Engineer: The target is small ribosomal subunit protein uS8c: MGKDTIADIITCIRNADMNRKGTVRIVSTNITENIVKILLREGFIENARKHQERNKYFLVLTLRHRRNKKGPYLNTFHLKRVSRPGLRIYSNYQRIPRILGGMGIAILSTSRGIMTDREARLEGIGGEILCYIW

The starting minibinder is: QERKEIKEMIKYLEKILKNIEKEARKLKEELKENEDDEEEYKAAEKEFSKLIDEYIEAVEEYLELFMELENQ

Backbone model:
Amino acid sequence: MGKDTIADIITCIRNADMNRKGTVRIVSTNITENIVKILLREGFIENARKHQERNKYFLVLTLRHRRNKKGPYLNTFHLKRVSRPGLRIYSNYQRIPRILGGMGIAILSTSRGIMTDREARLEGIGGEILCYIW
Amino acid sequence: QERKEIKEMIKYLEKILKNIEKEARKLKEELKENEDDEEEYKAAEKEFSKLIDEYIEAVEEYLELFMELENQ
């Protein structure tokens, strides 16, 4: 049931952070798989595995943390949905700011699939903004 | 004329975005320096989160202005 796939990811990560869990389990969809691939390749998570359970596929993410044994478990990234639906980046106007000067990324849905704002710039294409990661 | 006003707002937002970005970098360093102190880390993280929300709002307003220029 993927009414809002991105909101599901955000909720699962928040719950794992609140319960100080090192792993997150989310339902595998086309959108979640592509977002998780970006998280992994950009270094926001340590590992991701696809797991089949009966008739469903799940993604199991291994979260990175930057705490020692004495300190608290620290969430290493944050994910936020776009606030204004339909917001787009157009290829002809390449003045779109890098999120926090490169500290964060925007994830876009483009004609060539889901990708980061950096990847979209390199390919010279625009798309609809789905969420932000930092 | 209206187009010119939109471009002036975009330029103003670019300056604001750059200023917030600088503040965010300073807070990010504070987070790293305080990662062993739970109370100070959480206070800095809360402040950082608020600053990021302001930044994203400014980015989305900035992008909406570009969309308005496209519609003219």

Analyst: Every structure and outcome here is a computed prediction, not a measurement.

Engineer: Does isoleucine in place of the binder's Glu60 weaken binding?

Analyst: Yes, it is predicted to. From helix 2, Glu60 hydrogen-bonds to the target's Tyr132 and Ser83 backbone and lies against Arg84 and Leu87. Isoleucine meets the target's Val82 and Ile89 instead, and its inability to form side-chain hydrogen bonds probably contributes. The starting design remains the current lead.

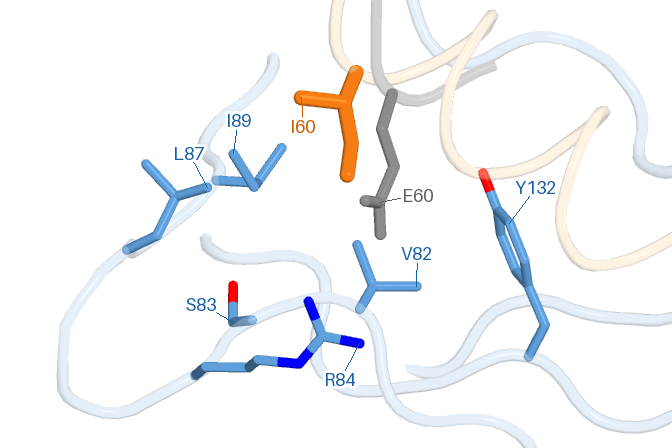
Isoleucine (orange) in place of Glu60 (gray), with target residues including Ser83, Ile89 and Tyr132 in blue. Here and below, any dashes link polar atoms that lie close in one sampled model; only those that persist from model to model count as bonds in the text.

Engineer: What is the net effect of glutamine in place of Met67?

Analyst: A large predicted loss in binding. This helix 2 methionine rests on the target's Leu87 and Tyr90, while the more polar glutamine only grazes Tyr90. Binder Glu60 also loses hold of target Ser83 and Arg84, so the damage may extend beyond the substitution.

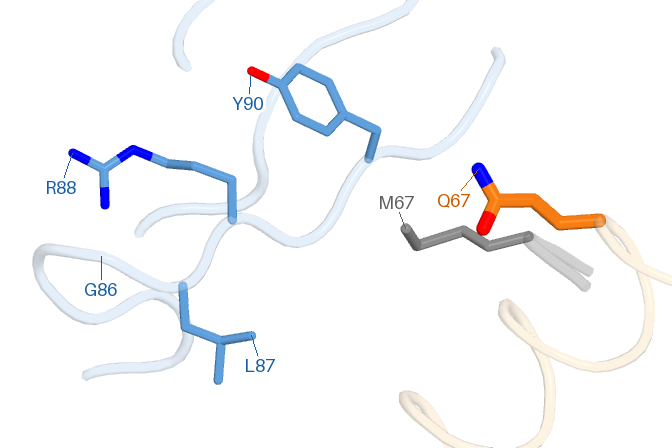
Glutamine in place of Met67, near target Leu87 and Tyr90.

Engineer: Does a variant with aspartate in place of Glu45, threonine in place of Ser49 and tryptophan in place of Tyr55 lose affinity?

Analyst: No, it gains predicted affinity. Along helix 2, Asp45 turns a faint contact with target His78 into a hydrogen bond, and Thr49 brushes His78 and Trp134. Trp55 gives up tyrosine's hydrogen bonds to the target backbone but packs against Arg98 as well as Ile99 and Leu100. No substitution can be credited alone, and all three enter the current lead.

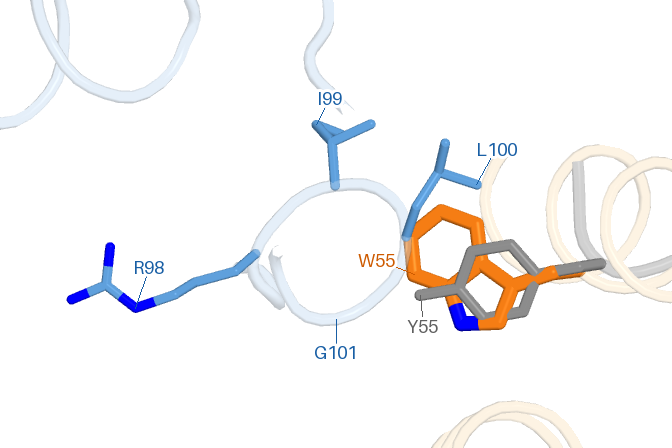
Tryptophan in place of Tyr55, beside target Arg98, Ile99 and Leu100.

Engineer: What consequence do tyrosine in place of Leu17, methionine in place of Glu21 and isoleucine in place of Glu70 have?

Analyst: Predicted binding becomes far weaker. In the current lead, Leu17 and Glu21 on helix 1 lie by target Pro97 and Gly101, and Glu70 on helix 2 hydrogen-bonds to target Asn92. The variant cannot be placed reliably, so its contacts are unknown.

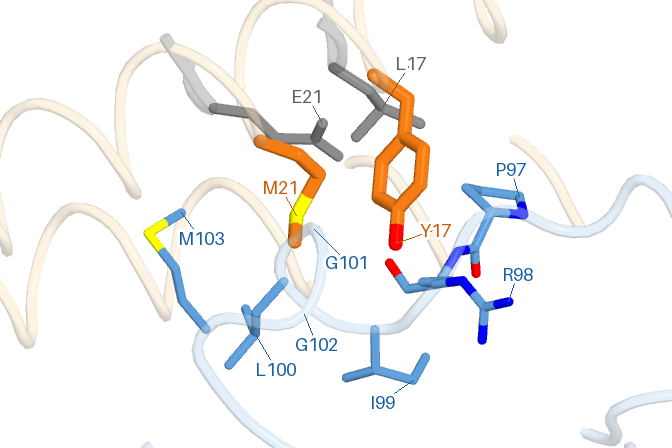
Methionine in place of Glu21 and tyrosine in place of Leu17, overlaid on the earlier pose near target Pro97 to Met103.

Engineer: Do asparagine in place of Asp45, threonine in place of Asp53 and glutamine in place of Met67 weaken binding?

Analyst: Yes, in the prediction they do. Helix 2 loses Asp45's hydrogen bond to target His78 and Asp53's salt bridge to target Lys80. Gln67 adds a hydrogen bond to target Tyr90, apparently too little to compensate.

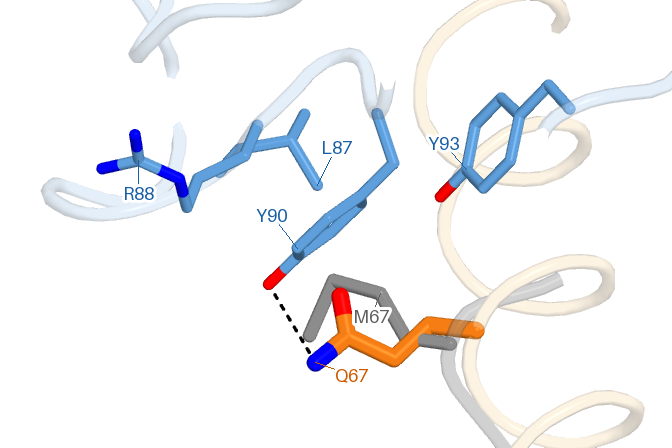
Glutamine in place of Met67, with target Leu87, Tyr90 and Tyr93.

Engineer: What is the net effect of histidine in place of Glu60?

Analyst: A large loss in modelled binding. Histidine keeps the hydrogen bond to target Tyr132 but leaves Ser83, Arg84 and Leu87 for Ile89. Binder Tyr62 and Leu63 lose packing too, suggesting that this bond alone cannot hold the region in place.

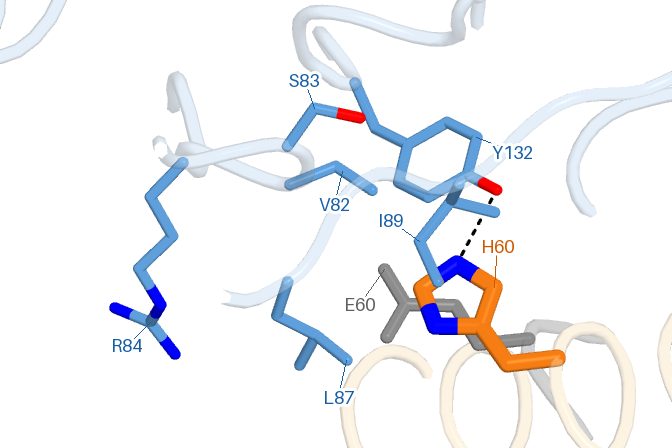
Histidine in place of Glu60, among target Ser83, Ile89 and Tyr132.

Engineer: Does the variant with leucine in place of Glu70 lose affinity?

Analyst: Yes, predicted affinity falls sharply, and no dependable bound arrangement emerges. Leucine cannot reproduce glutamate's hydrogen bond to target Asn92, so polarity may matter at this end of helix 2.

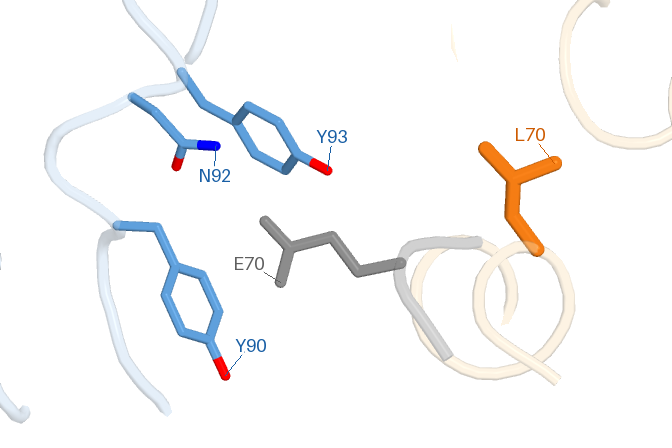
Leucine in place of Glu70, overlaid on the earlier pose near target Tyr90, Asn92 and Tyr93.

Engineer: What consequence does arginine in place of Lys42 have?

Analyst: Essentially none is predicted. On helix 2, arginine gains a salt bridge to target Asp17 and contact with Leu74, yet remains a positive charge beside the target's Arg20. The added contacts bring no clear benefit, and Lys42 stays.

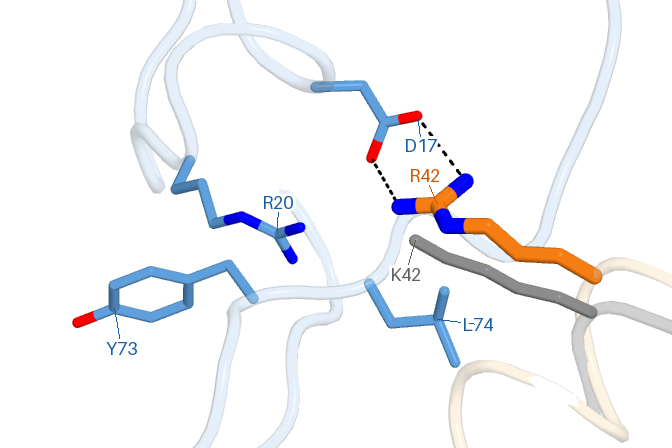
Arginine in place of Lys42, with target Asp17, Arg20 and Leu74.

Engineer: Do aspartate in place of Glu21 and phenylalanine in place of both Glu35 and Glu38 weaken binding?

Analyst: Yes, greatly, by the prediction. Asp21 hydrogen-bonds to the target backbone at Leu100 and Gly101, and Phe35, in the binder's loop, leans on target Arg66 and Arg67. On helix 2, Phe38 meets target Pro72 but forfeits the salt bridge to Arg20. Removing acids near these arginines may be costly, though the trial isolates no cause.

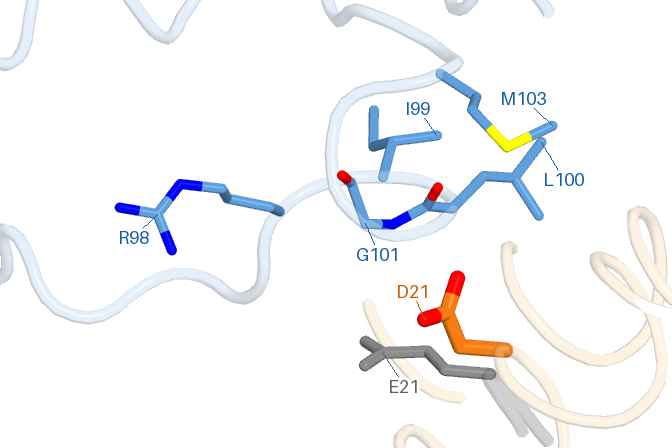
Aspartate in place of Glu21, beside target Leu100 and Gly101.

Engineer: What is the net effect of tyrosine in place of Ala24?

Analyst: A large computed loss in binding. This helix 1 alanine touches target Met103, and tyrosine reaches Leu100 as well. The contacts don't explain the loss, though the ring may be too bulky here.

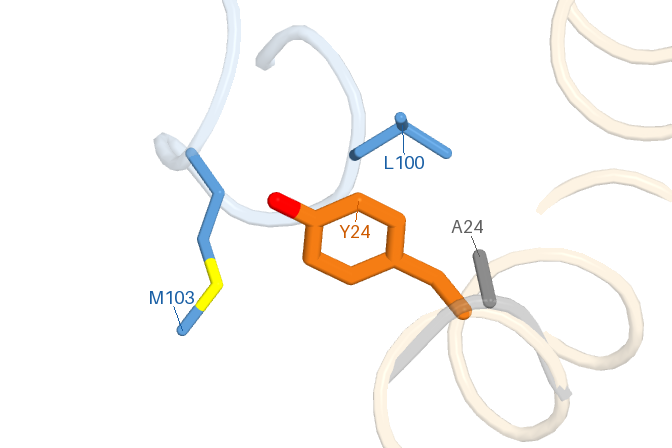
Tyrosine in place of Ala24, with target Leu100 and Met103.

Engineer: Is affinity lost with lysine in place of Ala24, phenylalanine in place of Glu35 and methionine in place of Tyr62?

Analyst: Yes, a steep drop is predicted. In the current lead, Ala24 meets target Met103, Glu35 skims target Arg66, and Tyr62 on helix 2 rests against target Pro97. The variant has no trustworthy placement, leaving the cause open.

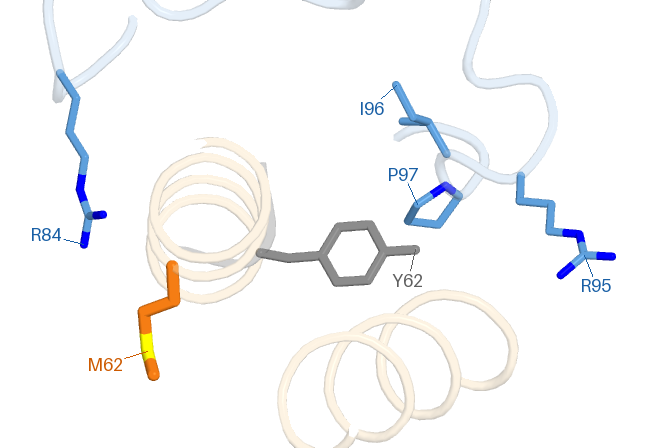
Methionine in place of Tyr62, overlaid on the earlier pose near target Arg95, Ile96 and Pro97.

Engineer: What follows from tryptophan in place of Ala24, tyrosine in place of Lys42 and valine in place of Glu64?

Analyst: Binding is expected to become far weaker, and the bound geometry is uncertain. Valine cannot keep the salt bridge from Glu64, on helix 2, to target Arg84, and binder position 24 again carries a large ring. Either could outweigh any relief from removing the positive charge near target Arg20.

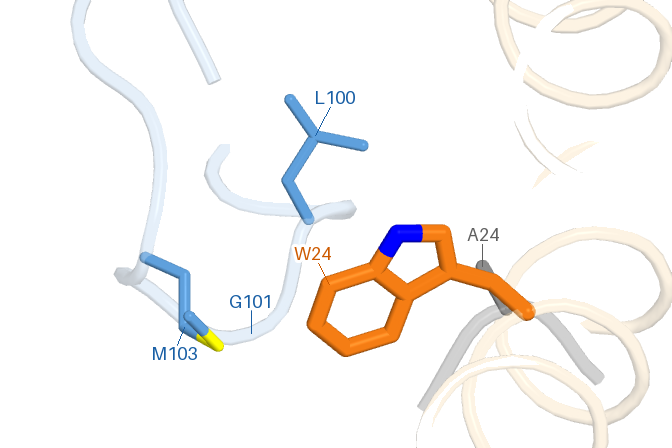
Tryptophan in place of Ala24, with target Leu100, Gly101 and Met103.

Engineer: Does alanine in place of Ile52 weaken binding?

Analyst: No, it strengthens predicted binding. Alanine still contacts target Leu100 and Trp134 from helix 2, while binder Phe48 now reaches target Leu100 and binder Trp55 reaches target Pro97. The smaller side chain plausibly lets its aromatic neighbours settle closer. Ala52 joins the current lead.

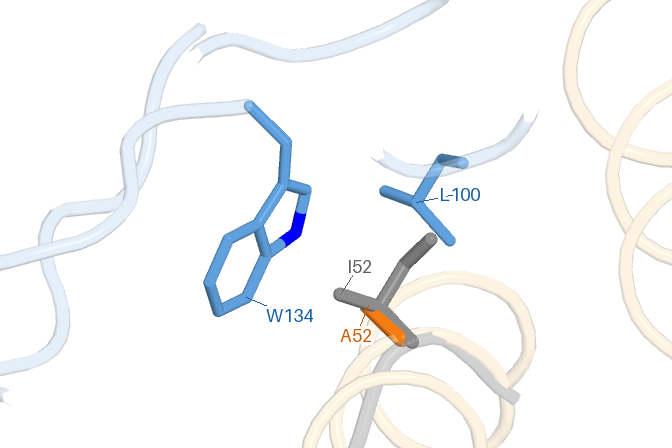
Alanine in place of Ile52, with target Leu100 and Trp134.

Engineer: What is the net effect of serine in place of Ala24, arginine in place of Lys28 and serine in place of Glu60?

Analyst: A large net loss in predicted binding. On helix 1, Ser24 and Arg28 gain hydrogen bonds to the backbone of target Gly101. Ser60, however, touches target Ile89 and abandons glutamate's network with Ser83, Arg84, Leu87 and Tyr132. That is a likely cause, though not an isolated one.

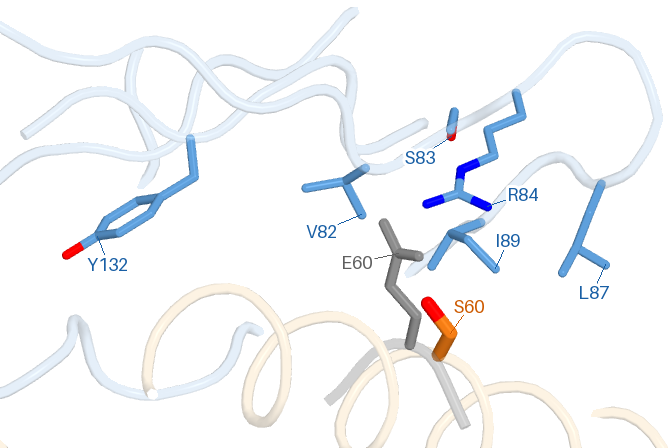
Serine in place of Glu60, near target Ser83, Ile89 and Tyr132.

Engineer: Does a variant with leucine in place of Ala24, tyrosine in place of Glu38 and histidine in place of Glu60 lose affinity?

Analyst: No, predicted affinity is roughly preserved. Leu24 nestles against target Leu100 and Met103, and Tyr38 trades the salt bridge to target Arg20 for Pro72 and Leu74. His60 bonds to target Tyr132 and this time retains Leu87. The accompanying substitutions, or Ala52, may offset histidine's earlier cost. The current lead is unchanged.

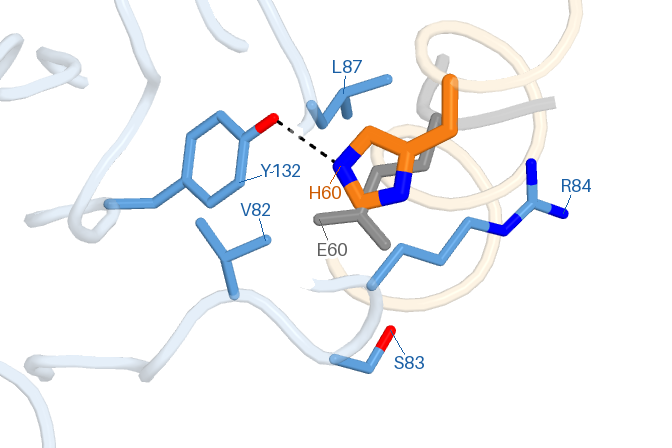
Histidine in place of Glu60, with target Ser83, Leu87 and Tyr132.

Engineer: What consequence does arginine in place of Glu64 have?

Analyst: Modelled binding becomes far weaker. The salt bridge to target Arg84 disappears, and the new arginine, probably repelled, finds no stable partner. Binder Glu60 also loses its packing and backbone hydrogen bond with target Ser83.

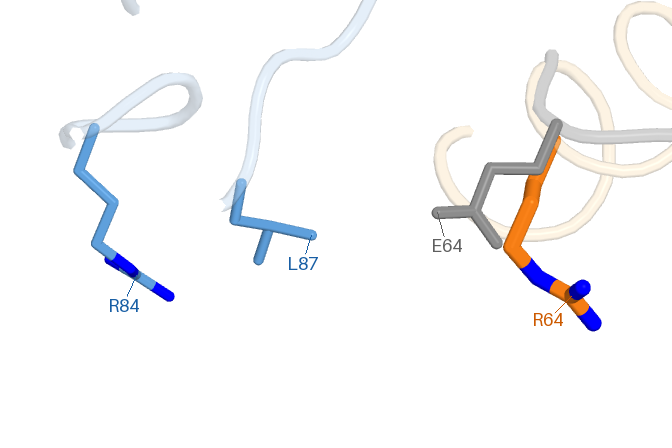
Arginine in place of Glu64, near target Arg84 and Leu87.

Engineer: Does tyrosine in place of Glu38 weaken binding by itself?

Analyst: No, predicted binding looks unaffected. The ring lies against target Arg20, Pro72 and Leu74, and binder Lys42 pairs with target Asp17. These contacts seem to balance the lost salt bridge to Arg20. Glu38 is kept.

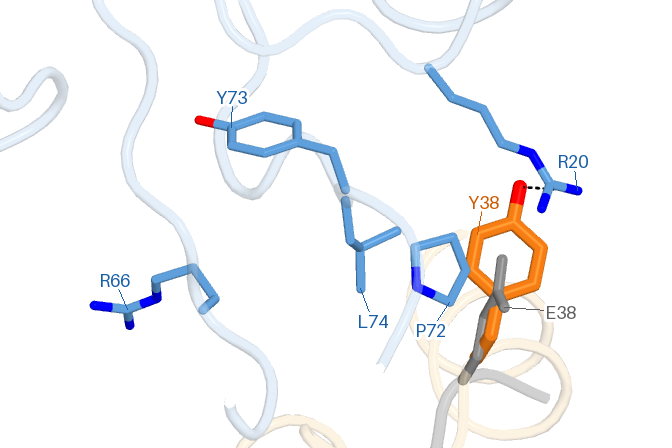
Tyrosine in place of Glu38, with target Arg20, Pro72 and Leu74.

Engineer: What is the net effect of arginine in place of Lys26, tyrosine in place of Glu38 and arginine in place of Tyr62?

Analyst: A net loss in computed binding. Position 26 on helix 1 has no lasting target contact either way, and Tyr38 hydrogen-bonds to target Arg20. Arg62 scarcely reaches target Pro97, where the ring used to rest. Since Tyr38 alone is neutral, that lost packing is the likeliest explanation.

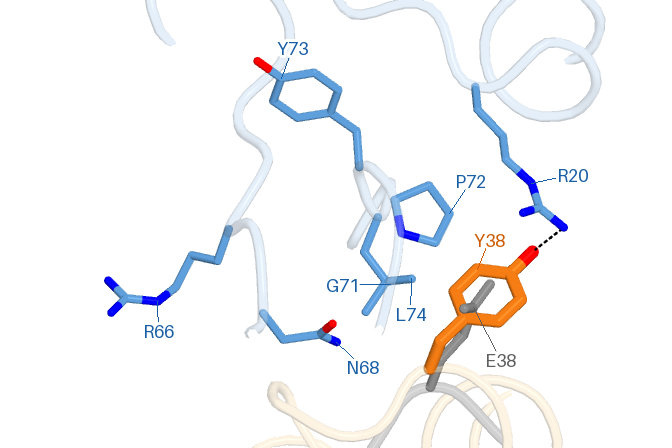
Tyrosine in place of Glu38, near target Arg20, Arg66 and Leu74.

Engineer: Which design is best overall?

Analyst: The current lead, carrying Asp45, Thr49, Ala52 and Trp55, is predicted to bind far better than the start, with a confidently modelled interface. Its sequence is: QERKEIKEMIKYLEKILKNIEKEARKLKEELKENEDDEEEYKAADKEFTKLADEWIEAVEEYLELFMELENQ

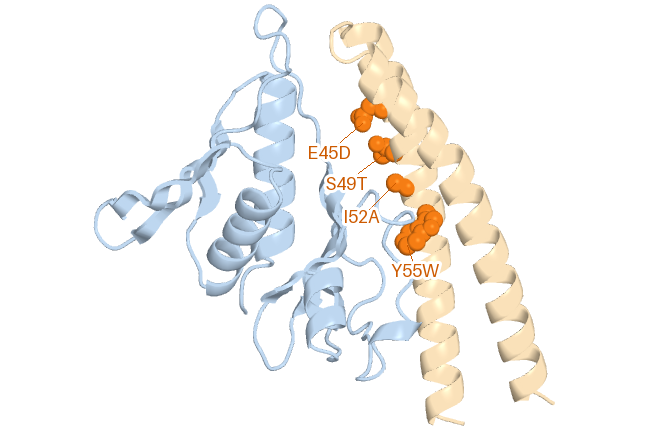
The whole final complex, with the target pale blue, the binder pale orange and side chains that differ from the start as orange spheres.

Engineer: What does this target want from a binder?

Analyst: The predictions favor an interface carried mainly by helix 2, with acids facing the target's basic and polar groups. Binder Glu60 engages target Ser83 and Tyr132, and binder Glu64 pairs with target Arg84. Binder Asp45 and Asp53 meet target His78 and Lys80, although their support comes only from combined substitutions.

They also favor close hydrophobic packing. A small Ala52 between aromatic Phe48 and Trp55 suits the target surface formed by Pro97, Leu100 and Trp134. Methionine is preferred to glutamine at binder position 67, against target Tyr90, and a ring at position 62 probably helps against target Pro97.

In the binder, the predictions argue against a large ring at 24, a positive charge at 64 and leucine at 70. Replacing Glu60 is risky, being tolerated in only one combination. Tyrosine at 38 and arginine at 42 are acceptable, but their extra contacts bring no clear gain in predicted binding.